Student: The target is a YbjN domain-containing protein from Alphaproteobacteria, with this sequence: MGNLSQSVIDQTMHPLDLVEEMVAMRDWAQERPRRDELLAEIGGRWCDYHAVFNWIDEIGALQLTFAFDMRTPNERREALHELLAVLNERLGIGHFDVGSQDGLPAYRHALLLRGGSVSAEQIEDMVDIALYELDRFYPAFQYVVWGKQSAHAAVSSIMFDTIGEA

The starting minibinder is: SSKTSSINPKHMKKNPKLWVELMTHIAMSSDDPKELFEEFIEDLKEWIEEYKDDEEMQEFLKEMLKLAIEKYEEEIKKLQ

Predicted starting complex, target first:
């Protein structure tokens, strides 16, 4: 009976295998339709987030996208785009965008592994940062879309108000 | 009224107080707090009818409506 070395086993582990383990430990619903794509449903402070984790083999990148279901009337689209610019200036990691196909607001971030491996701690940190930014700025999207406010007013209101404190 | 809300109640975190507080803050920051908050109350009534067969959603939405009406009477109704 032959022994497999731990380094050989580690080298064959797909980065999304670690994501799958982390998502399972958090008890989030998940589905892995492809080797390089994992889907999860993540409960946030305000709503459920639809998470997609992609492995981009060509560049050795692990990408996450967390989107939420918000329908934006056409007349609010320009203000929403202004909000993205204002919010993204304030982010140190990742960015918000709006999907061109589904129209949903989302947070995106990628980790370049090039020649290295990803750790469970790196994955957990990526996810926790995404949740923090989404939970913190979800109200700004509602200020702009539902509340019909400018992007700057919306962000100013959030930065000076504590909304939804326990 | 026309249902074009940016809010999808199916995916909301089911915490009525949290949402009423958020909507109150947003309405108070708007050009017409009374009109916007009345729109929210009307949306709640429409959602209660829409989700008639979902007991959990009914409980959530009715509690939100109760809290929204209380907030409206306390803080919104008397605005200029």
């Amino acid at each position: 009976m032959g022994n497999l070395s731990q380094s050989v086993i580690d080298q064959t582990m797909h980065p999304l295998d670690l994501v799958e383990e982390m998502v399972a430990m958090r008890d989030w619903a998940q589905e892995r339709p492809r080797r390089d794509e994992l889907l999860a449903e993540i409960g946030g402070r305000w709503c459920d987030y639809h998470a997609v984790f992609n492995w981009i083999d060509e560049i050795g990148a692990l990408q996450l996208t967390f989107a939420f279901d918000m329908r934006t009337p056409n007349e609010r689209r320009e203000a929403l785009h202004e909000l993205l610019a204002v919010l993204n200036e304030r982010l140190g990691i990742g960015h918000f965008d709006v999907g061109s196909q589904d129209g949903l607001p989302a947070y995106r971030h990628a980790l370049l592994l090039r020649g290295g491996s990803v750790s469970a701690e790196q994955i957990e940190d990526m996810v926790d940062i995404a949740l923090y930014e989404l939970d913190r700025f979800y109200p700004a999207f509602q200020y702009v879309v539902w509340g019909k406010q400018s992007a700057h007013a919306a962000v100013s209101s959030i930065m000076f108000d504590t909304i939804g404190e326990a | 009224s026309s249902k074009t809300s940016s809010i999808n109640p199916k995916h909301m975190k089911k915490n009525p107080k949290l949402w009423v507080e958020l909507m109150t803050h947003i309405a108070m920051s708007s050009d017409d707090p009374k009109e916007l908050f009345e729109e929210f109350i009307e949306d709640l009534k429409e959602w209660i009818e829409e989700y008639k067969d979902d007991e959990e959603m009914q409980e959530f939405l009715k509690e939100m409506l109760k809290l929204a009406i209380e907030k409206y009477e306390e803080e919104i109704k008397k605005l200029q």

Tutor: All the structures and binding effects we discuss are computed predictions, and none is a measurement.

Student: What happens if the binder's Asn8 goes to Gly and Ser29 to Thr?

Tutor: This mutant is predicted to be very harmful. Asn8 hydrogen-bonds to the target's Asp69 and rests against it, whereas glycine, lacking a side chain, keeps no stable contact. Thr29 gains a hydrogen bond to target Gln149, apparently too little to compensate. The starting design remains the template we build on.

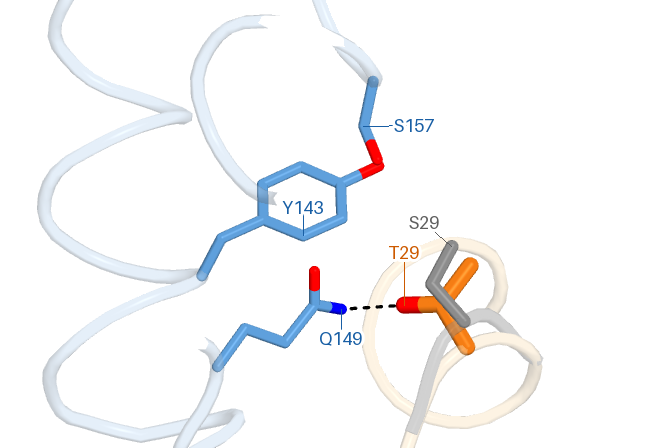
Ser29 to Thr near target Tyr143, Gln149 and Ser157, with the old side chain gray, the new one orange and target residues blue. Dashes in these pictures mark polar contacts in a single prediction; some don't hold up in repeat predictions, and the text doesn't count them.

Student: How about Glu21 to Ser with Ile26 to Tyr?

Tutor: The pair is predicted to be severely harmful, with no reliable placement on the target. Glu21 only grazes the target, but Ile26, in the binder's second helix, nestles against target Gln142, Tyr143 and Trp146. Tyrosine may be too bulky there.

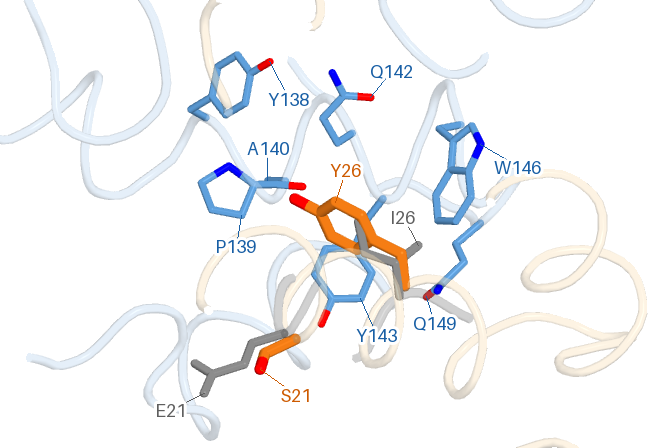
Ile26 to Tyr and Glu21 to Ser, overlaid on the template's pose, with target Gln142, Tyr143 and Trp146.

Student: And Ile26 to Phe with Phe40 to Met?

Tutor: That is predicted to be very harmful. Met40 preserves the contact with target Trp146, but Phe26 loses both that ring and the backbone hydrogen bond to target Gln149. The binder's Ser6 and His11 also give up hydrogen bonds while others form, suggesting a shifted fit.

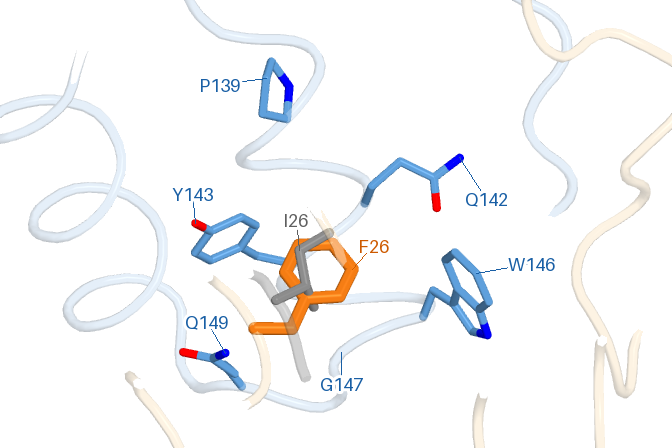
Ile26 to Phe beside target Gln142, Tyr143, Trp146 and Gln149.

Student: What about Met12 to Ala and Ile26 to Lys?

Tutor: These are predicted to be strongly harmful, leaving the binding arrangement uncertain. Met12 merely brushes target Trp46 and Cys47. The likelier cause is putting a charge among the aromatic rings that isoleucine covers.

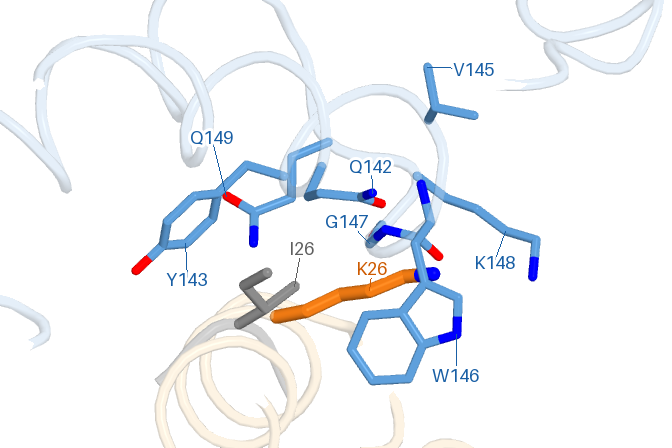
Ile26 to Lys, overlaid on the template's pose, with target Gln142, Tyr143 and Trp146.

Student: Suppose Lys13 and Ser29 both become Leu.

Tutor: The change is predicted to be harmful. Lys13, in the binder's loop, lies against target Arg45 and Trp46 and pairs its backbone with Trp46. Leu13 holds none of this, and nearby His11 loses its backbone bond to target Asp48. Leu29 reaches target Tyr143 and Lys14 forms a salt bridge with Asp48, but the loop's losses seem to matter more.

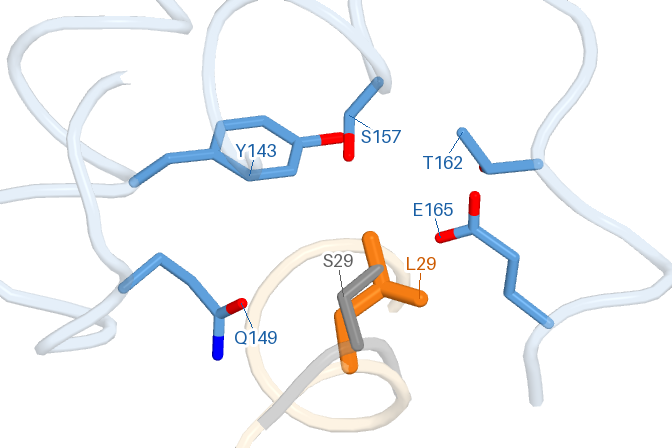
Ser29 to Leu near target Tyr143 and Gln149.

Student: What do Ile7 to Tyr and Leu22 to Pro do?

Tutor: They are predicted to be helpful, and both enter the template. Tyr7, in the loop, keeps isoleucine's contact with target Trp146 while touching and hydrogen-bonding to Gln142, so a ring with a polar tip seems to suit this mixed surface. Pro22, in the second helix, stays on target Trp46 and trades Pro139 for Ile163.

Elsewhere, the binder's Ser6 moves from target Gln142 to the backbone of Arg71, and Lys13 gains a hydrogen bond to the backbone of target Gly44. Neither mutation can take sole credit.

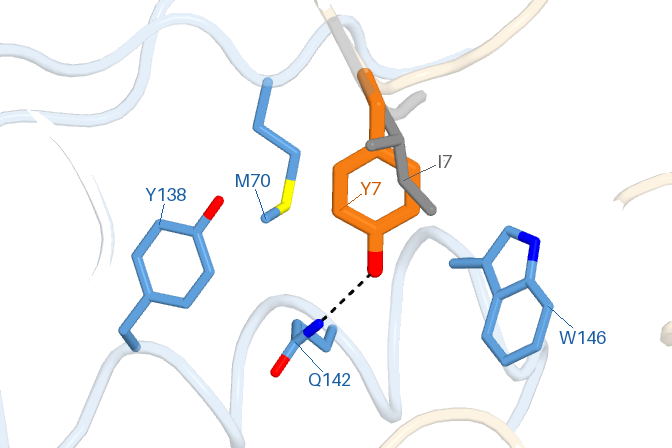
Ile7 to Tyr among target Met70, Tyr138, Gln142 and Trp146.

Student: What if Lys13 goes to Ala and Pro22 back to Leu?

Tutor: That combination is predicted to be harmful. Ala13 loses the hydrogen bonds to target Gly44 and Trp46. Leu22 regains target Pro139, but the binder's Ser6 lets go of target Arg71, and Tyr7 drops its bond to Gln142. Either mutation could be loosening the loop.

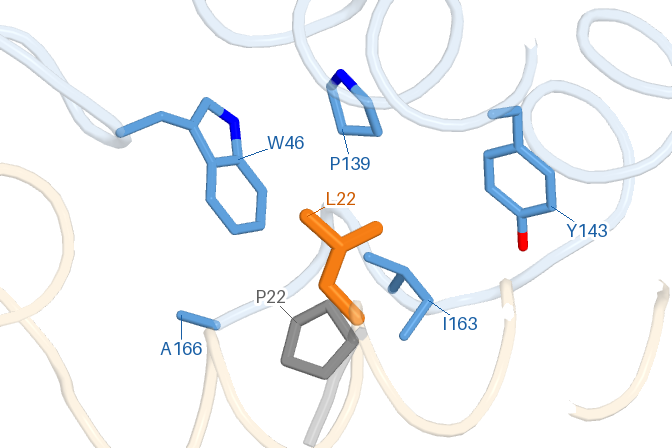
Pro22 to Leu near target Trp46, Pro139 and Ile163.

Student: And Leu18 to Ala, Pro22 to Lys and Glu39 to Asp together?

Tutor: This mutant is predicted to be very harmful. In the second helix, Ala18 scarcely reaches target Trp46, which leucine covers, while Lys22 brings a charge against Trp46 and Pro139, plausibly a poor match. Asp39 loses a faint touch on target Lys148. The binder's His25 also parts from target Asp161, and Lys13 from Gly44.

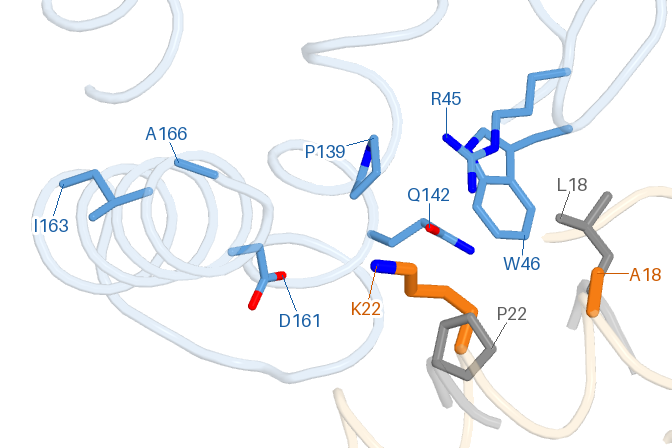
Pro22 to Lys and Leu18 to Ala near target Arg45, Trp46 and Pro139.

Student: How do Ser5 to Ala, Tyr7 to Gly and Leu18 to Phe fare?

Tutor: They are predicted to be severely harmful, and no trustworthy complex emerges. Ser5 is peripheral, but Gly7 removes the ring that bridges target Gln142 and Trp146 and adds flexibility. Phe18 might also crowd target Trp46.

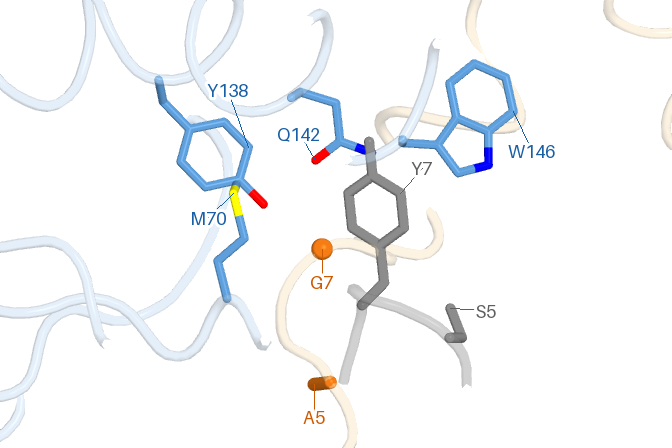
Tyr7 to Gly and Ser5 to Ala, with target Met70, Gln142 and Trp146.

Student: What about Lys3 to Leu, His11 to Thr and His25 to Lys?

Tutor: The trio is predicted to be helpful and is carried into the template. Thr11 keeps histidine's hydrogen bond to target Asp69, leaves His50, and settles against Asp48, backbone to backbone. Threonine favors extended conformations, which may suit pairing with that target strand.

In the second helix, His25 hydrogen-bonds to target Asp161, and the positively charged Lys25 makes this a salt bridge. Leu3, in the first helix, just skims target Trp146. Their separate contributions are unknown.

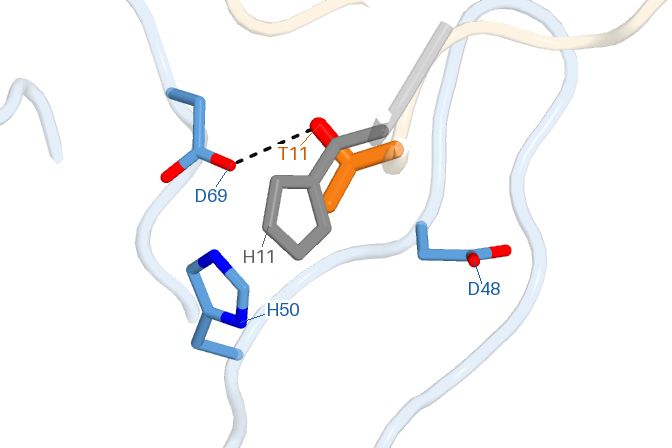
His11 to Thr beside target Asp48, His50 and Asp69.

Student: Take Met12 to Trp, Ser29 to His and Leu36 to Thr.

Tutor: The set is predicted to be strongly harmful. Despite its size, Trp12 only brushes the target. His29 loses the hydrogen bond that Ser29 now makes to target Gln149, and Thr36, in the third helix, puts a polar group against target Trp146. The binder's Thr11 also releases target Asp69, so the damage may be spread out.

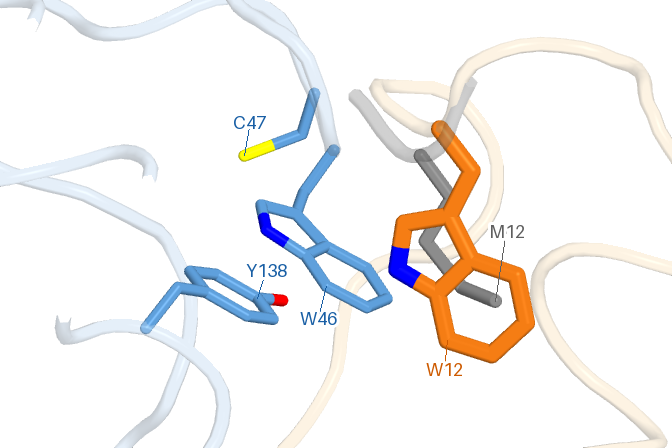
Met12 to Trp near target Trp46, Cys47 and Tyr138.

Student: What comes of Tyr7 to Ile with Lys13 to Asn?

Tutor: It is predicted to be harmful. Ile7 loses tyrosine's hold on target Met70, Gln142 and Trp146, and the binder's Asn8 and Thr11 lose much of their grip on target Asp69. Asn13 stays paired with target Trp46 but bonds to the backbone of Arg45 instead of Gly44. This supports a role for Tyr7 without isolating it.

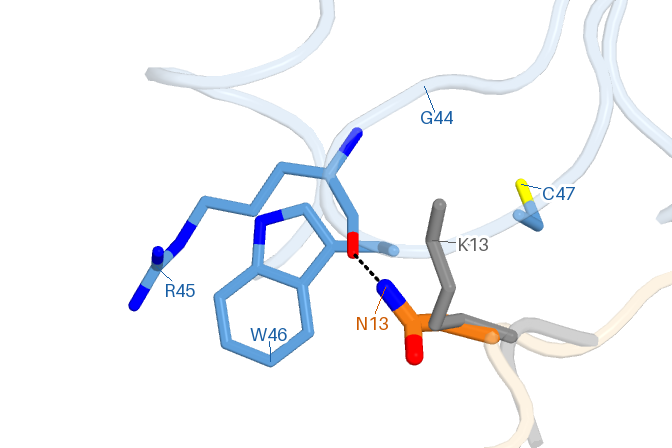
Lys13 to Asn beside target Gly44, Arg45 and Trp46.

Student: And Lys13 to Ser with Leu36 to Val?

Tutor: Those are predicted to be very harmful. Ser13 makes the same contacts as Asn13, so these alone don't explain the larger drop. The shorter Val36 slips off target Trp146, and the binder's Ile26 and Ser29 lose their hydrogen bonds to target Gln149.

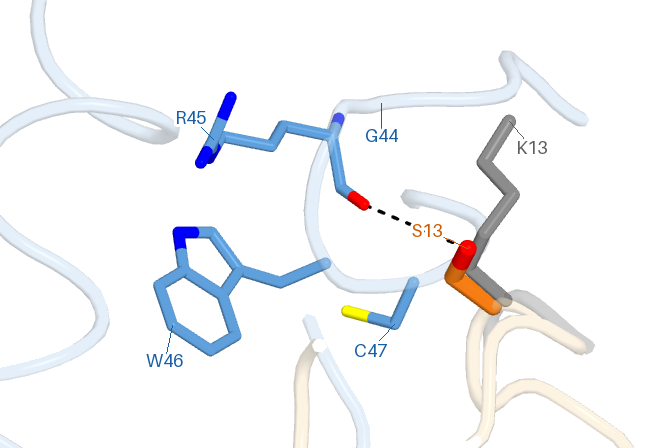
Lys13 to Ser beside target Gly44, Arg45 and Trp46.

Student: How about Thr11 to Asn, Ile26 to Phe and Phe40 to Val?

Tutor: This mutant is predicted to be severely harmful. Asn11 keeps a hydrogen bond to target Asp69 but loses the pairing with Asp48. Phe26 misses the backbone bond to target Gln149, and Val40 offers target Trp146 less surface. Every replacement of Ile26 so far accompanies a large loss, though always alongside other mutations.

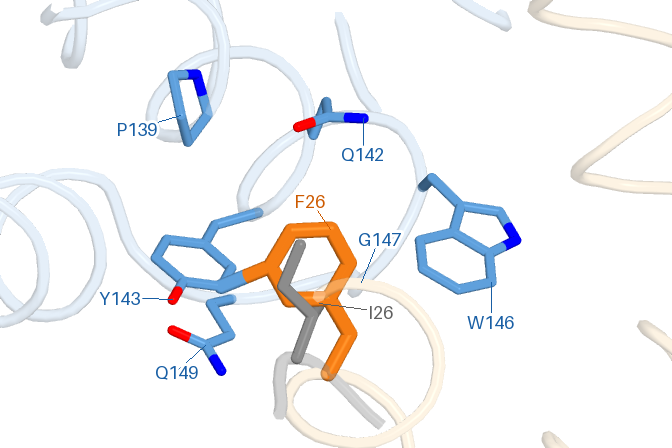
Ile26 to Phe among target Gln142, Tyr143, Trp146 and Gln149.

Student: What happens with Asn8 to Lys and Ser30 to Tyr?

Tutor: They are predicted to be very harmful, with no dependable docking position. Lysine might seem a natural partner for target Asp69, but it may be too long to reproduce asparagine's close hydrogen bond. Tyr30 could also crowd target Gly147 and Gln149, which serine only grazes.

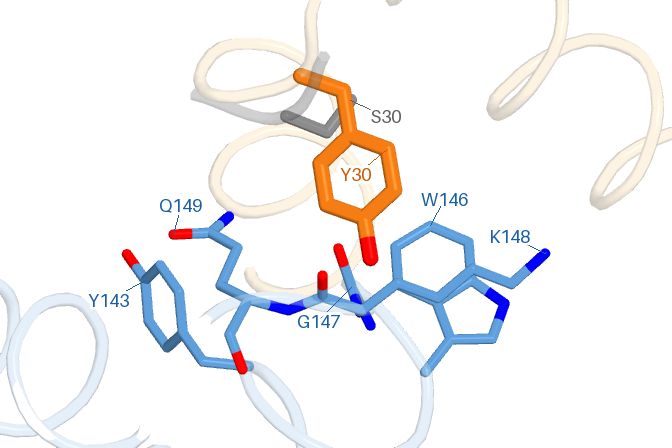
Ser30 to Tyr, overlaid on the template's pose, near target Gly147, Lys148 and Gln149.

Student: Suppose Pro22 goes to Ala, Leu36 to Val and Glu39 to Val.

Tutor: That is predicted to be harmless, with no real gain, so the template stands. Ala22 still meets target Trp46, Val36 reaches target Trp146 this time, and position 39 gives up only a marginal contact. Proline is therefore not essential, and Val36 can be tolerated, which casts suspicion on Ser13 in the earlier pair.

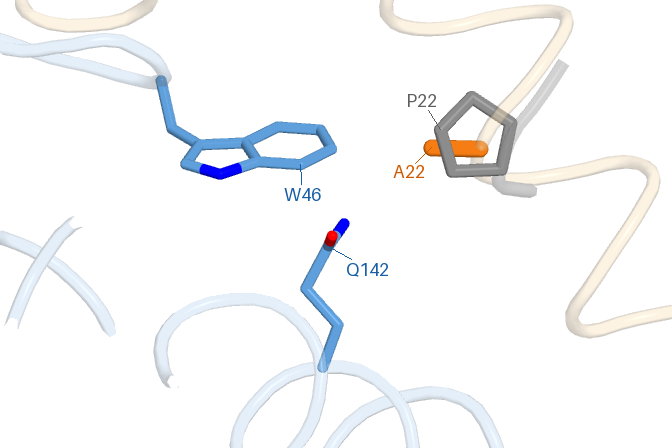
Pro22 to Ala near target Trp46 and Gln142.

Student: And Leu3 to Met with Leu18 to Ala?

Tutor: These are predicted to be harmless, about level with the template, and are not kept. Met3 skims target Trp146 as leucine does, and Ala18 gives up most of its contact with target Trp46 at little apparent cost. That points toward Lys22 or Asp39 in the earlier mutant containing Ala18, although the template differs.

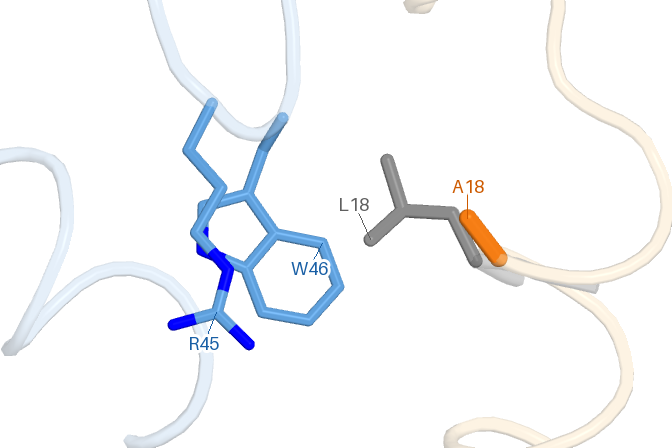
Leu18 to Ala near target Arg45 and Trp46.

Student: Which design comes out best?

Tutor: The one carrying Lys3 to Leu, Ile7 to Tyr, His11 to Thr, Leu22 to Pro and His25 to Lys. It is predicted to bind far better than the start, with a confidently modelled interface. Its sequence is: SSLTSSYNPKTMKKNPKLWVEPMTKIAMSSDDPKELFEEFIEDLKEWIEEYKDDEEMQEFLKEMLKLAIEKYEEEIKKLQ

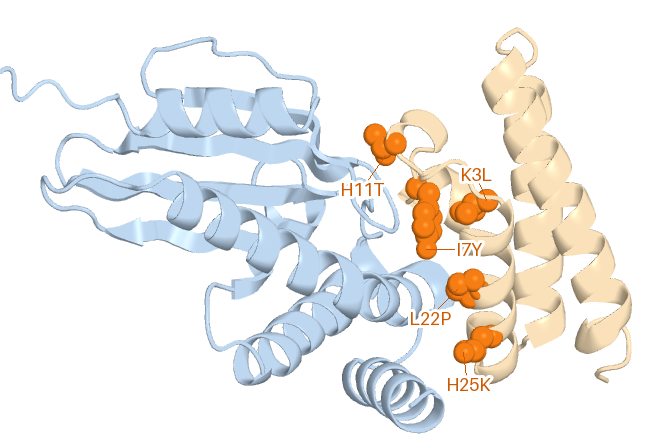
The final complex, with the target pale blue, the binder pale orange and side chains that differ from the start as orange spheres.

Student: So what does this target want from a binder?

Tutor: The predictions favor nonpolar cover for two target tryptophans. Trp146 is met by the binder's Tyr7, Met23, Ile26, Leu36 and Phe40, and Trp46 by Lys13, Leu18, Trp19 and Pro22. Position 26 appears to need a branched aliphatic side chain like isoleucine, while 22 does well with small, uncharged proline or alanine.

They also favor a binder loop held by hydrogen bonds: Ser6 to target Arg71, Tyr7 to Gln142, compact polar Asn8 and Thr11 to Asp69, Thr11 to the backbone of Asp48, and long Lys13 to the backbones of Gly44 and Trp46. Along the second helix, positive Lys25 complements target Asp161, and small Ser29 bonds to Gln149.

Binder positions 3, 18 and 39 look more forgiving. Since the mutations come in groups, individual blame is inferred, but the predictions argue against rings or charge at 26, lysine at 22, and giving up Tyr7, Asn8 or Lys13.